Vigilin is a protein built largely from KH domains, a fold known for binding RNA. The target here is a vigilin sequence from Araneoidea, the group that includes the orb-weaving spiders, and it may be a single domain of the whole protein.

Target: MYMEEFSIDSSVHSRIIGSRGRNVVKIMDMFKVFIRFPRPSDPDPDLVVIQGAEDDVLDAKDHLLNLEEEYLRIKNLNKFLINLK

The site combines several surfaces. A strand runs through Phe34, Ile35 and Arg36 and continues into a loop of Phe37, Pro38, Arg39 and Pro40. Beside it lie helix residues Val24, Val25, Met28 and Asp29, then Lys32 and Val33. A glycine-rich loop, Gly18 to Gly21, adds Arg20, with Arg22 just beyond. The site is therefore greasy in the middle and mostly positive around the edge, with Asp29 and Asp56 as negative exceptions.

The binder is an 85-residue minibinder with two long helices joined by a loop.

Starting binder: NEPSEEEAERLEREFVERAVYDQADFGVRLFELYPAEEGEGEENMTEEEYLEEFRKFIEKEARVTFRKLLKKERKRRKKAKKKNQ

Helix 1 lays Phe26 and Leu30 over the greasy centre, while helix 2 brings Phe57 and Ile58. Glu40 and Glu42, in the binder's loop, face Arg22. Every structure and every binding result described here is computed; none has been measured. Each design is compared with the parent, the best design so far.

## Design 1: positions 23 and 61

The mutations are glutamine 23 to asparagine and glutamate 61 to asparagine, one on each helix. Predicted affinity is higher, so both carry forward into a new parent. Gln23 packed on the target's Phe34 and Arg36 and hydrogen-bonded to Arg36 and the backbone of Ile35; Asn23 keeps only the Phe34 packing and the Arg36 bond. Glu61 had a salt bridge with Lys32 but sat near the like-charged Asp29. Asn61 packs on Lys32 and Phe34 and hydrogen-bonds to the backbone of Val33. Relief from the repulsion by Asp29 may help, though the two mutations are not separated.

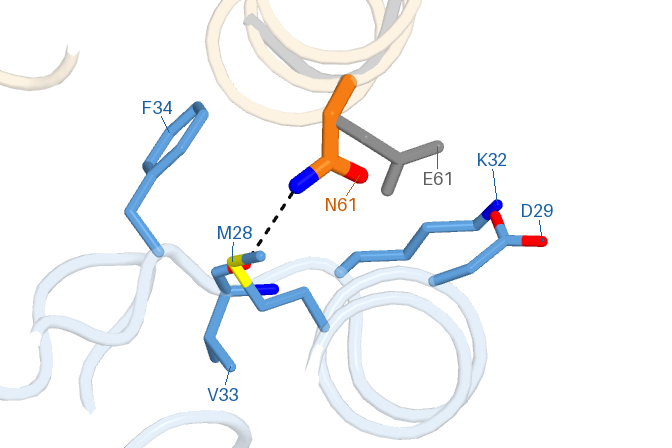
Glutamate 61 to asparagine, with the old side chain in gray, the new one in orange and target residues Met28, Asp29, Lys32, Val33 and Phe34 in blue. Only one of the repeated predictions is pictured each time, with dashes for its possible hydrogen bonds; the text follows the consensus of the predictions, so the two can differ.

## Design 2: positions 22 and 57

Aspartate 22 becomes serine on helix 1, and phenylalanine 57 becomes glutamine on helix 2. Predicted affinity is lower, and the parent stays. Position 22 only grazes the target in either form. Phe57 packs on Val25, Met28 and Asp29; Gln57 loses Met28 but gains a hydrogen bond to Asp29. Nearby, the binder's Lys60 forms a salt bridge with Asp29 while crowding the like-charged Lys32. The likely cost is the lost aromatic ring, which suits this greasy patch better than a polar amide.

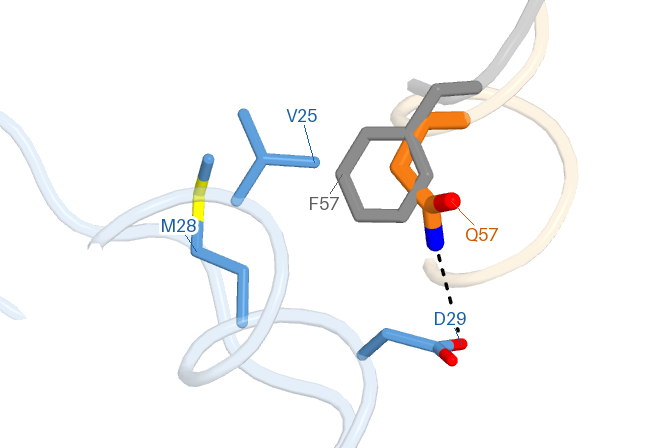
Phenylalanine 57 to glutamine, near target residues Val25, Met28 and Asp29.

## Design 3: positions 35 and 37

Two loop mutations come together: proline 35 to glutamate and glutamate 37 to isoleucine. Predicted affinity is much lower, and the parent is kept. In the parent, Pro35 makes only slight contact with Ser19 and Arg20, and Glu37 only slight contact with Ser19. The model does not settle on a reliable placement for the variant, so its new contacts cannot be read. Such light contacts do not explain so large a drop.

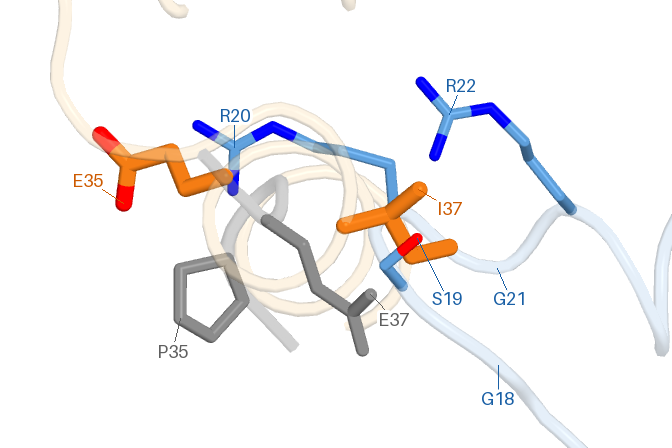
Proline 35 to glutamate and glutamate 37 to isoleucine, laid onto the earlier design's pose beside target residues Gly18 to Arg22.

## Design 4: positions 26 and 42

Here phenylalanine 26 on helix 1 changes to methionine, and glutamate 42 in the loop to alanine. Predicted affinity is about the same, so neither mutation is adopted. Phe26 packs on Val24, Ile35, Arg36 and Phe37; Met26 holds on to Arg36 and Phe37. Ala42 gives up the salt bridge with Arg22. Elsewhere, Leu30 now packs on Val24 and Leu33 on Arg39, while Asn61 loses its bond to the backbone of Val33. Methionine is also large and nonpolar, which may be why it serves nearly as well.

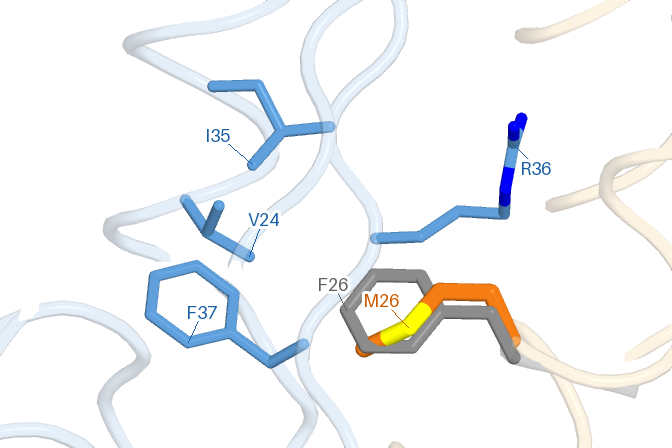
Phenylalanine 26 to methionine, near target residues Val24, Ile35, Arg36 and Phe37.

## Design 5: positions 34 and 58

The mutations are tyrosine 34 to phenylalanine, in the loop, and isoleucine 58 to aspartate, on helix 2. Predicted affinity is much lower; the parent remains. The new phenylalanine still packs on Ser14 and Ile17, adds Ser19, and keeps its backbone bonded to Arg20. Ile58 packs on the target's Phe34, whereas Asp58 hardly reaches it. Phe26 also loses Arg36, and Asn61 loses Phe34. A charged group is a poor match for an aromatic ring, so Asp58 is the likelier culprit, but the pair was not tested apart.

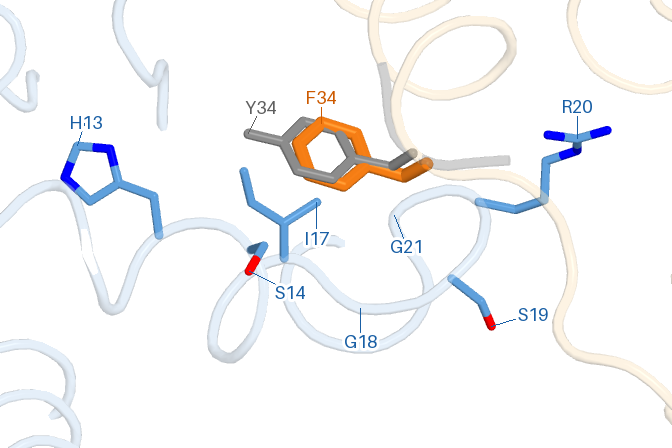
Tyrosine 34 to phenylalanine, near target residues His13, Ser14, Ile17, Gly18, Ser19, Arg20 and Gly21.

## Design 6: positions 22, 54 and 61

Three mutations are made: aspartate 22 to tyrosine, phenylalanine 54 to leucine and asparagine 61 to leucine. Predicted affinity is much lower, and the parent stands. Positions 22 and 54 touch the target only lightly before and after. Leu61 still packs on Lys32 and Phe34 but loses the hydrogen bond to the backbone of Val33, since its side chain has no polar group. Asn23 also loses its bond to Arg36, and Phe26 its packing on Val24. Which mutation does the most harm is unresolved.

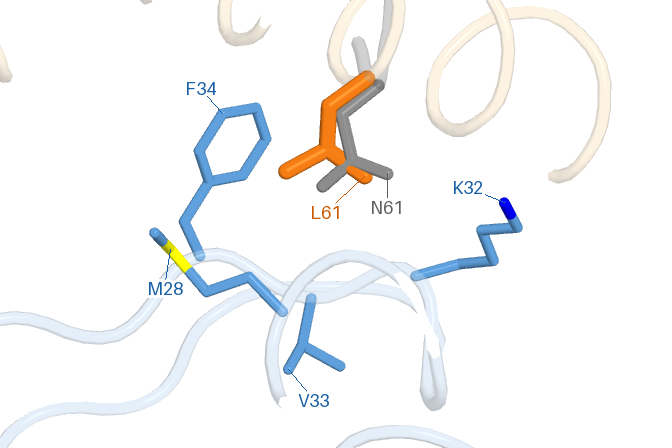
Asparagine 61 to leucine, near target residues Met28, Lys32, Val33 and Phe34.

## Design 7: positions 25, 40 and 54

Aspartate 25 changes to serine, glutamate 40 to leucine and phenylalanine 54 to proline. Predicted affinity is much lower, leaving the parent in place. In the parent, Asp25 forms a salt bridge with Arg39, and Glu40 forms one with Arg22 plus a hydrogen bond to Ser19. Phe54 contributes a light touch on Val25 and Met28. The variant's pose is too uncertain to interpret. One plausible factor is charge: neither serine nor leucine can pair with an arginine as an acid does.

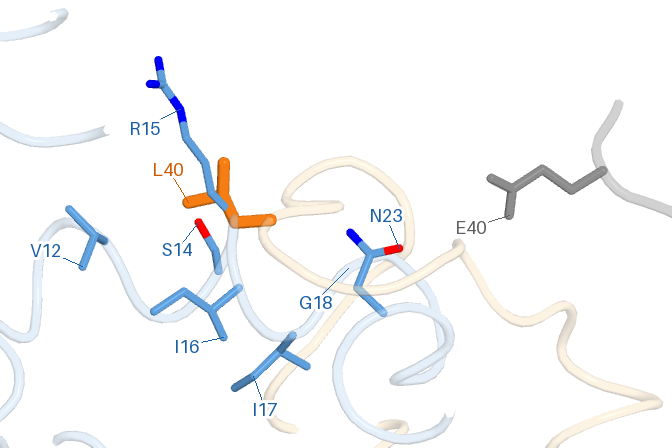
Glutamate 40 to leucine, laid onto the earlier design's pose near target residues Val12 to Gly18 and Asn23.

## Design 8: positions 17, 29 and 65

Glutamate 17 becomes alanine, arginine 29 glutamine and threonine 65 valine. Predicted affinity is higher, and all three mutations pass into the new parent. Position 17 has no lasting contact in either form. Arg29 bonded to the backbone of Phe37 and packed on Arg39 despite their like charges; Gln29 keeps both contacts and also bonds to the backbone of Pro38. Thr65 gives up a hydrogen bond to the backbone of Lys32, and Val65 packs on Phe34 instead. Removing the repulsion with Arg39 may contribute, but the gain belongs to the set.

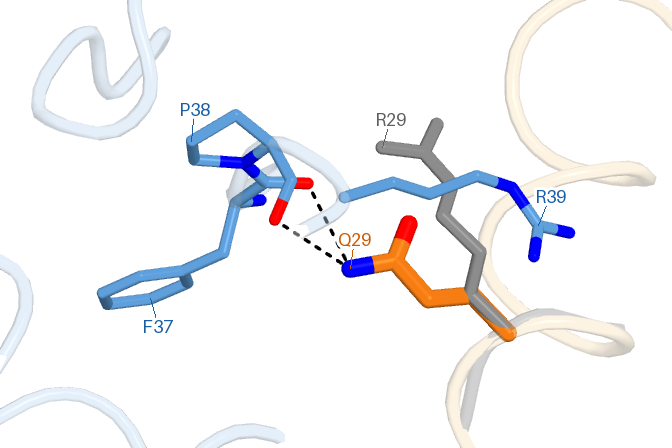
Arginine 29 to glutamine, near target residues Phe37, Pro38 and Arg39.

## Design 9: positions 2 and 19

Glutamate 2 is changed to aspartate and alanine 19 to glutamine. Predicted affinity is essentially unchanged, and the parent is retained. Residue 2, near the binder's start, has no stable contact with the target. On helix 1, Ala19 packs on Phe34, and Gln19 does the same. The longer, polar side chain appears to be tolerated here without bringing a new contact.

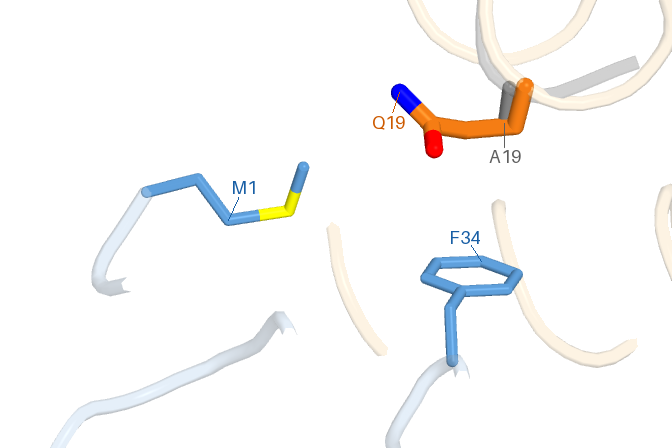
Alanine 19 to glutamine, near target residues Met1 and Phe34.

## Design 10: positions 42, 50 and 80

This design combines glutamate 42 to serine, tyrosine 50 to phenylalanine and alanine 80 to glutamate. Predicted affinity hardly moves, so the parent continues. Glu42 packs on Arg20 and forms a salt bridge with Arg22; Ser42 makes only a hydrogen bond to Arg22. Tyr50, on helix 2, packs on Arg20 and bonds to its backbone. Phe50 keeps the packing but loses the bond, having no hydroxyl. Position 80 is away from the interface.

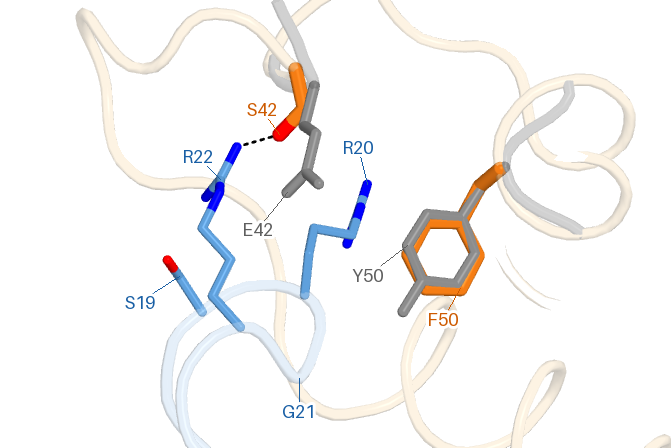
Glutamate 42 to serine and tyrosine 50 to phenylalanine, near target residues Ser19, Arg20, Gly21 and Arg22.

## Design 11: positions 15, 57 and 61

Phenylalanine 15 goes to valine, phenylalanine 57 to tyrosine and asparagine 61 to valine. Predicted affinity is lower, and the parent is unchanged. Val15 scarcely meets Met1, on which Phe15 packs. Tyr57 retains Val25, Met28 and Asp29 and adds hydrogen bonds to the backbone of Val25 and Asp29. Val61 packs on Lys32 and Phe34 but loses the bond to Val33's backbone, and Val65 comes away from Phe34. The smaller side chain at 15 and the missing polar group at 61 are both possible causes.

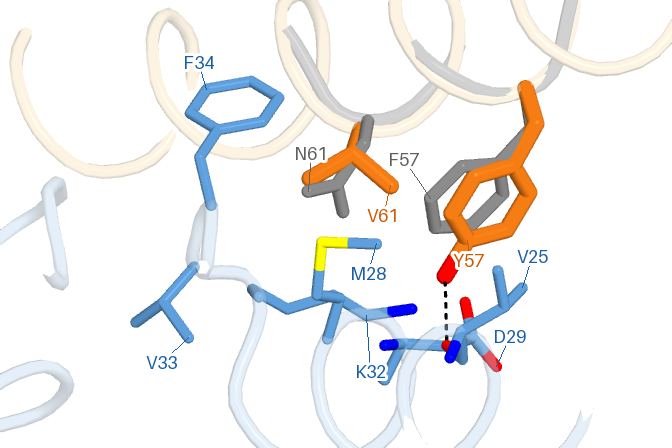
Phenylalanine 57 to tyrosine and asparagine 61 to valine, near target residues Val25, Met28, Asp29, Lys32, Val33 and Phe34.

## Design 12: positions 19 and 50

Alanine 19 to glutamine is paired with tyrosine 50 to phenylalanine. Predicted affinity is about level with the parent, which stays. Gln19 again packs on Phe34, as alanine does. Phe50 again packs on Arg20 without the hydrogen bond to its backbone. The aromatic ring seems to supply most of what position 50 needs.

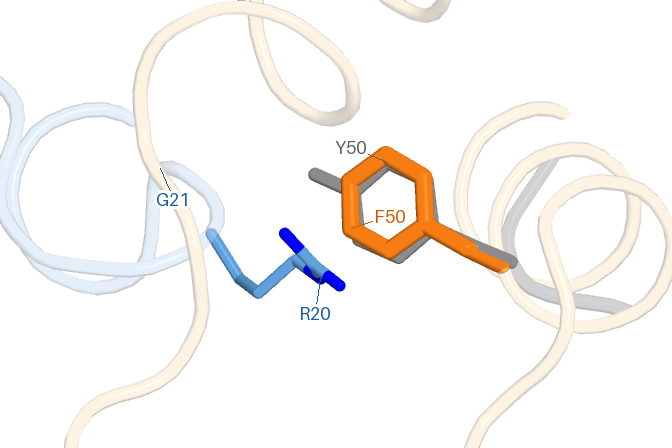
Tyrosine 50 to phenylalanine, near target residues Arg20 and Gly21.

## Design 13: positions 26 and 62

Phenylalanine 26 changes to leucine, and alanine 62, on helix 2, to isoleucine. Predicted affinity is much lower; neither mutation is kept. Phe26 packs on Val24, Arg36 and Phe37, but Leu26 only brushes Ile35 and Arg36, probably because it is smaller. Ile62 holds Phe34 and adds Met1. New contacts from Lys60 and Asn61 to Asp29 do not make up for the losses, which include the salt bridge between Glu32 and Arg39.

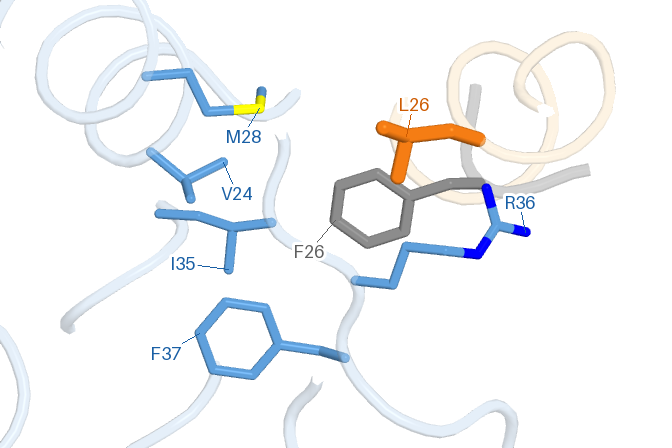
Phenylalanine 26 to leucine, near target residues Val24, Met28, Ile35, Arg36 and Phe37.

## Design 14: positions 4, 48 and 50

The mutations are serine 4 to threonine, glutamate 48 to alanine and tyrosine 50 to phenylalanine. Predicted affinity is nearly identical, and the parent holds. Residues 4 and 48 make no lasting contact with the target in either form. At position 50 the packing on Arg20 survives and the hydrogen bond to its backbone goes, apparently at little cost.

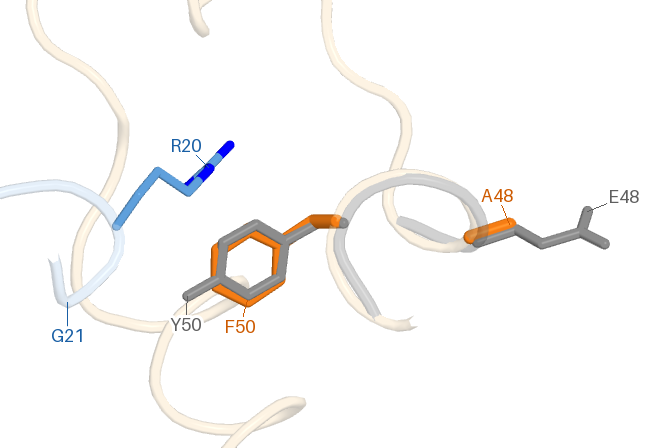
Glutamate 48 to alanine and tyrosine 50 to phenylalanine, near target residues Arg20 and Gly21.

## Design 15: positions 21, 22 and 47

Tyrosine 21 and aspartate 22 both become glutamate, and glutamate 47 becomes lysine. Predicted affinity is about the same, so the parent is not replaced. Positions 21 and 47 lie outside the stable contacts, and residue 22 only skims Arg36, with Gln51 added in the variant. With so little contact to alter, a small effect is unsurprising.

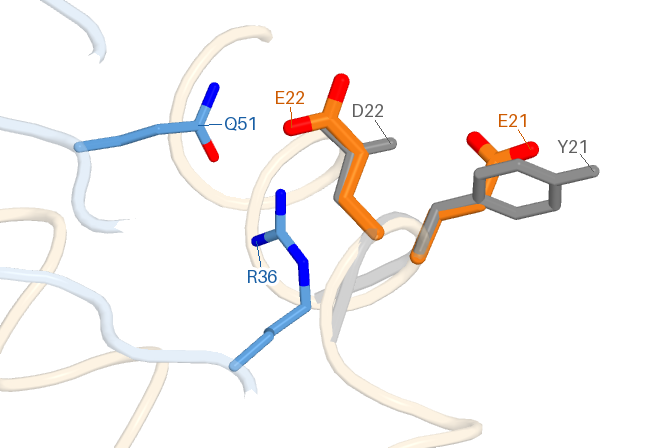
Tyrosine 21 to glutamate and aspartate 22 to glutamate, near target residues Arg36 and Gln51.

## Design 16: positions 34 and 42

Two loop residues change: tyrosine 34 to phenylalanine and glutamate 42 to arginine. Predicted affinity is much lower, and the parent survives. Tyr34 packs on Ser14 and Ile17, with its backbone bonded to Arg20, while Glu42 pairs with Arg22. No dependable pose emerges for the variant. Arginine at 42 would probably meet repulsion from Arg20 and Arg22, but the share owed to position 34 is unknown.

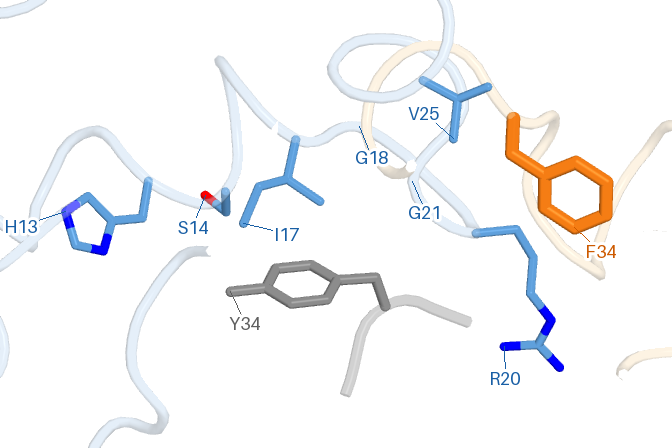
Tyrosine 34 to phenylalanine, laid onto the earlier design's pose near target residues His13, Ser14, Ile17, Gly18, Arg20, Gly21 and Val25.

## Design 17: positions 19, 57 and 62

Alanine 19 and phenylalanine 57 become leucine, and alanine 62 becomes valine. Predicted affinity is much lower, with the parent kept. Leu19 packs on Met1 as well as Phe34, and Val62 still packs on Phe34. Leu57, however, keeps only Val25, losing Met28 and Asp29. Asn23 and Asn61 also lose their hydrogen bonds to Arg36 and the backbone of Val33. The smaller, non-aromatic side chain at 57 is a likely contributor, not a proven one.

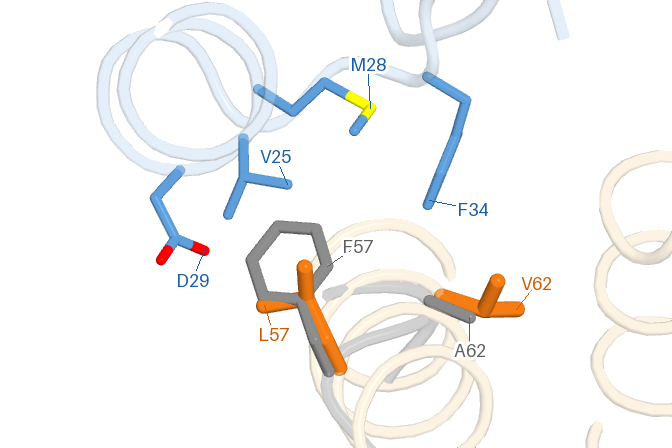
Phenylalanine 57 to leucine and alanine 62 to valine, near target residues Val25, Met28, Asp29 and Phe34.

## Design 18: positions 32, 34 and 61

Glutamate 32 is replaced by tyrosine, tyrosine 34 by threonine and asparagine 61 by tryptophan. Predicted affinity is lower, and the parent remains. Tyr32 makes no stable contact, ending the salt bridge with Arg39. Thr34 still packs on Ile17 and bonds to the backbone of Arg20 and Gly21. Trp61 spreads over Met1, Lys32, Val33, Phe34 and Gln51, yet Ala19 and Val65 lose Phe34, and Phe26 loses Val24. The lost charge pair at 32 may matter; more contact at 61 does not rescue the design.

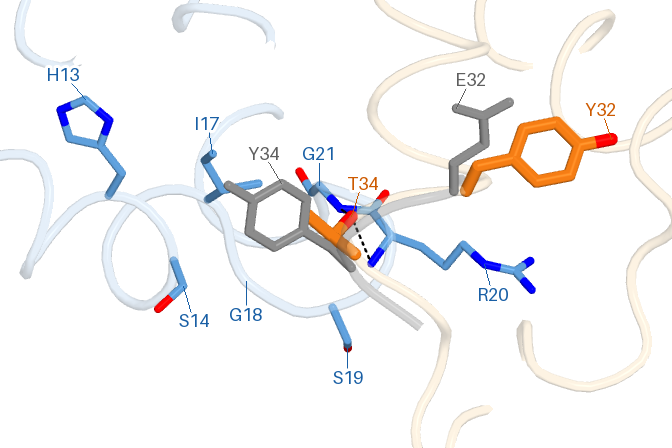
Glutamate 32 to tyrosine and tyrosine 34 to threonine, near target residues His13, Ser14, Ile17, Gly18, Ser19, Arg20 and Gly21.

## Design 19: positions 31, 61 and 62

Phenylalanine 31 changes to glutamine, asparagine 61 to aspartate and alanine 62 to methionine. Predicted affinity is much lower, and the parent is again retained. Phe31 packs on Arg20 and its backbone bonds there; Gln31 has no lasting contact. Asp61 only skims Met28, Val33 and Phe34, perhaps held off by the like charge of Asp29. Met62 still packs on Phe34, but Phe26 loses Val24 and Phe37.

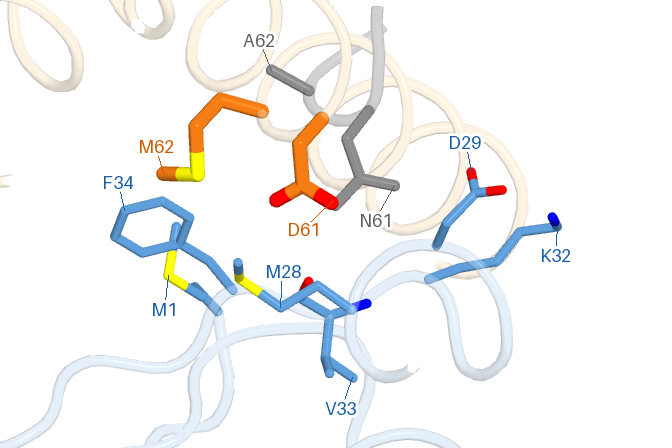
Asparagine 61 to aspartate and alanine 62 to methionine, near target residues Met1, Met28, Asp29, Lys32, Val33 and Phe34.

## The best design

The best design overall is Design 8. It differs from the starting binder by asparagine at 23 and 61, alanine at 17, glutamine at 29 and valine at 65, and its predicted affinity is higher than the start's.

Final binder: NEPSEEEAERLEREFVARAVYDNADFGVQLFELYPAEEGEGEENMTEEEYLEEFRKFIEKNARVVFRKLLKKERKRRKKAKKKNQ

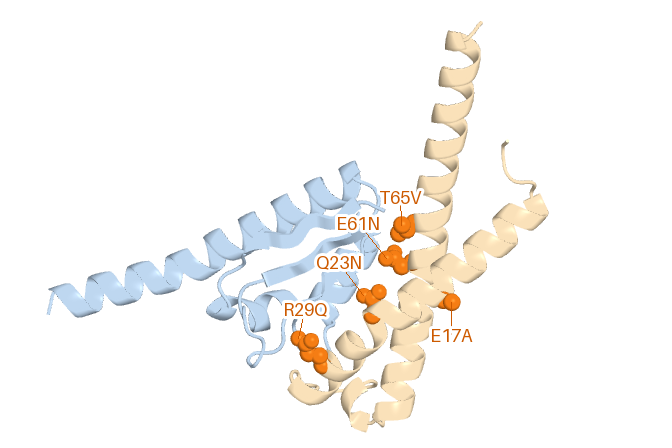
The whole final complex, with the target in pale blue, the binder in pale orange and the side chains that differ from the start as orange spheres.

## What this target wants from a binder

The predictions favor large, nonpolar side chains over the greasy centre. Position 26 accepts methionine in place of phenylalanine, but the design with leucine fares much worse. At 57, phenylalanine is the best choice seen: the designs with glutamine, tyrosine or leucine all fall, though always alongside other mutations. Phe31 and Ile58 look valuable for the same reason, each on the evidence of one combined design.

Around the positive edge, acids at 25, 32 and 40 suit Arg39 and Arg22, and designs that lose them do worse, again in combination. Position 42 is more forgiving: alanine and serine are tolerated, while arginine appears in a design that fails badly. Position 50 needs its aromatic ring more than its hydroxyl. Tyrosine is the safest choice at 34, since every design that changes it declines, but no design isolates it.

Position 61 favors a neutral, polar asparagine, which can reach the backbone of Val33 beside Asp29. Designs with leucine, valine, tryptophan or aspartate there all score lower. Glutamine at 29 avoids setting arginine against Arg39. Position 19 tolerates glutamine, whereas larger side chains at 62 appear only in designs that do much worse.

What to avoid, then, is charge facing Phe34, positive charge beside Arg20, Arg22 and Arg39, negative charge beside Asp29, and undersized side chains over the centre. Added contacts alone are a poor guide, because several designs gain them and still lose predicted affinity.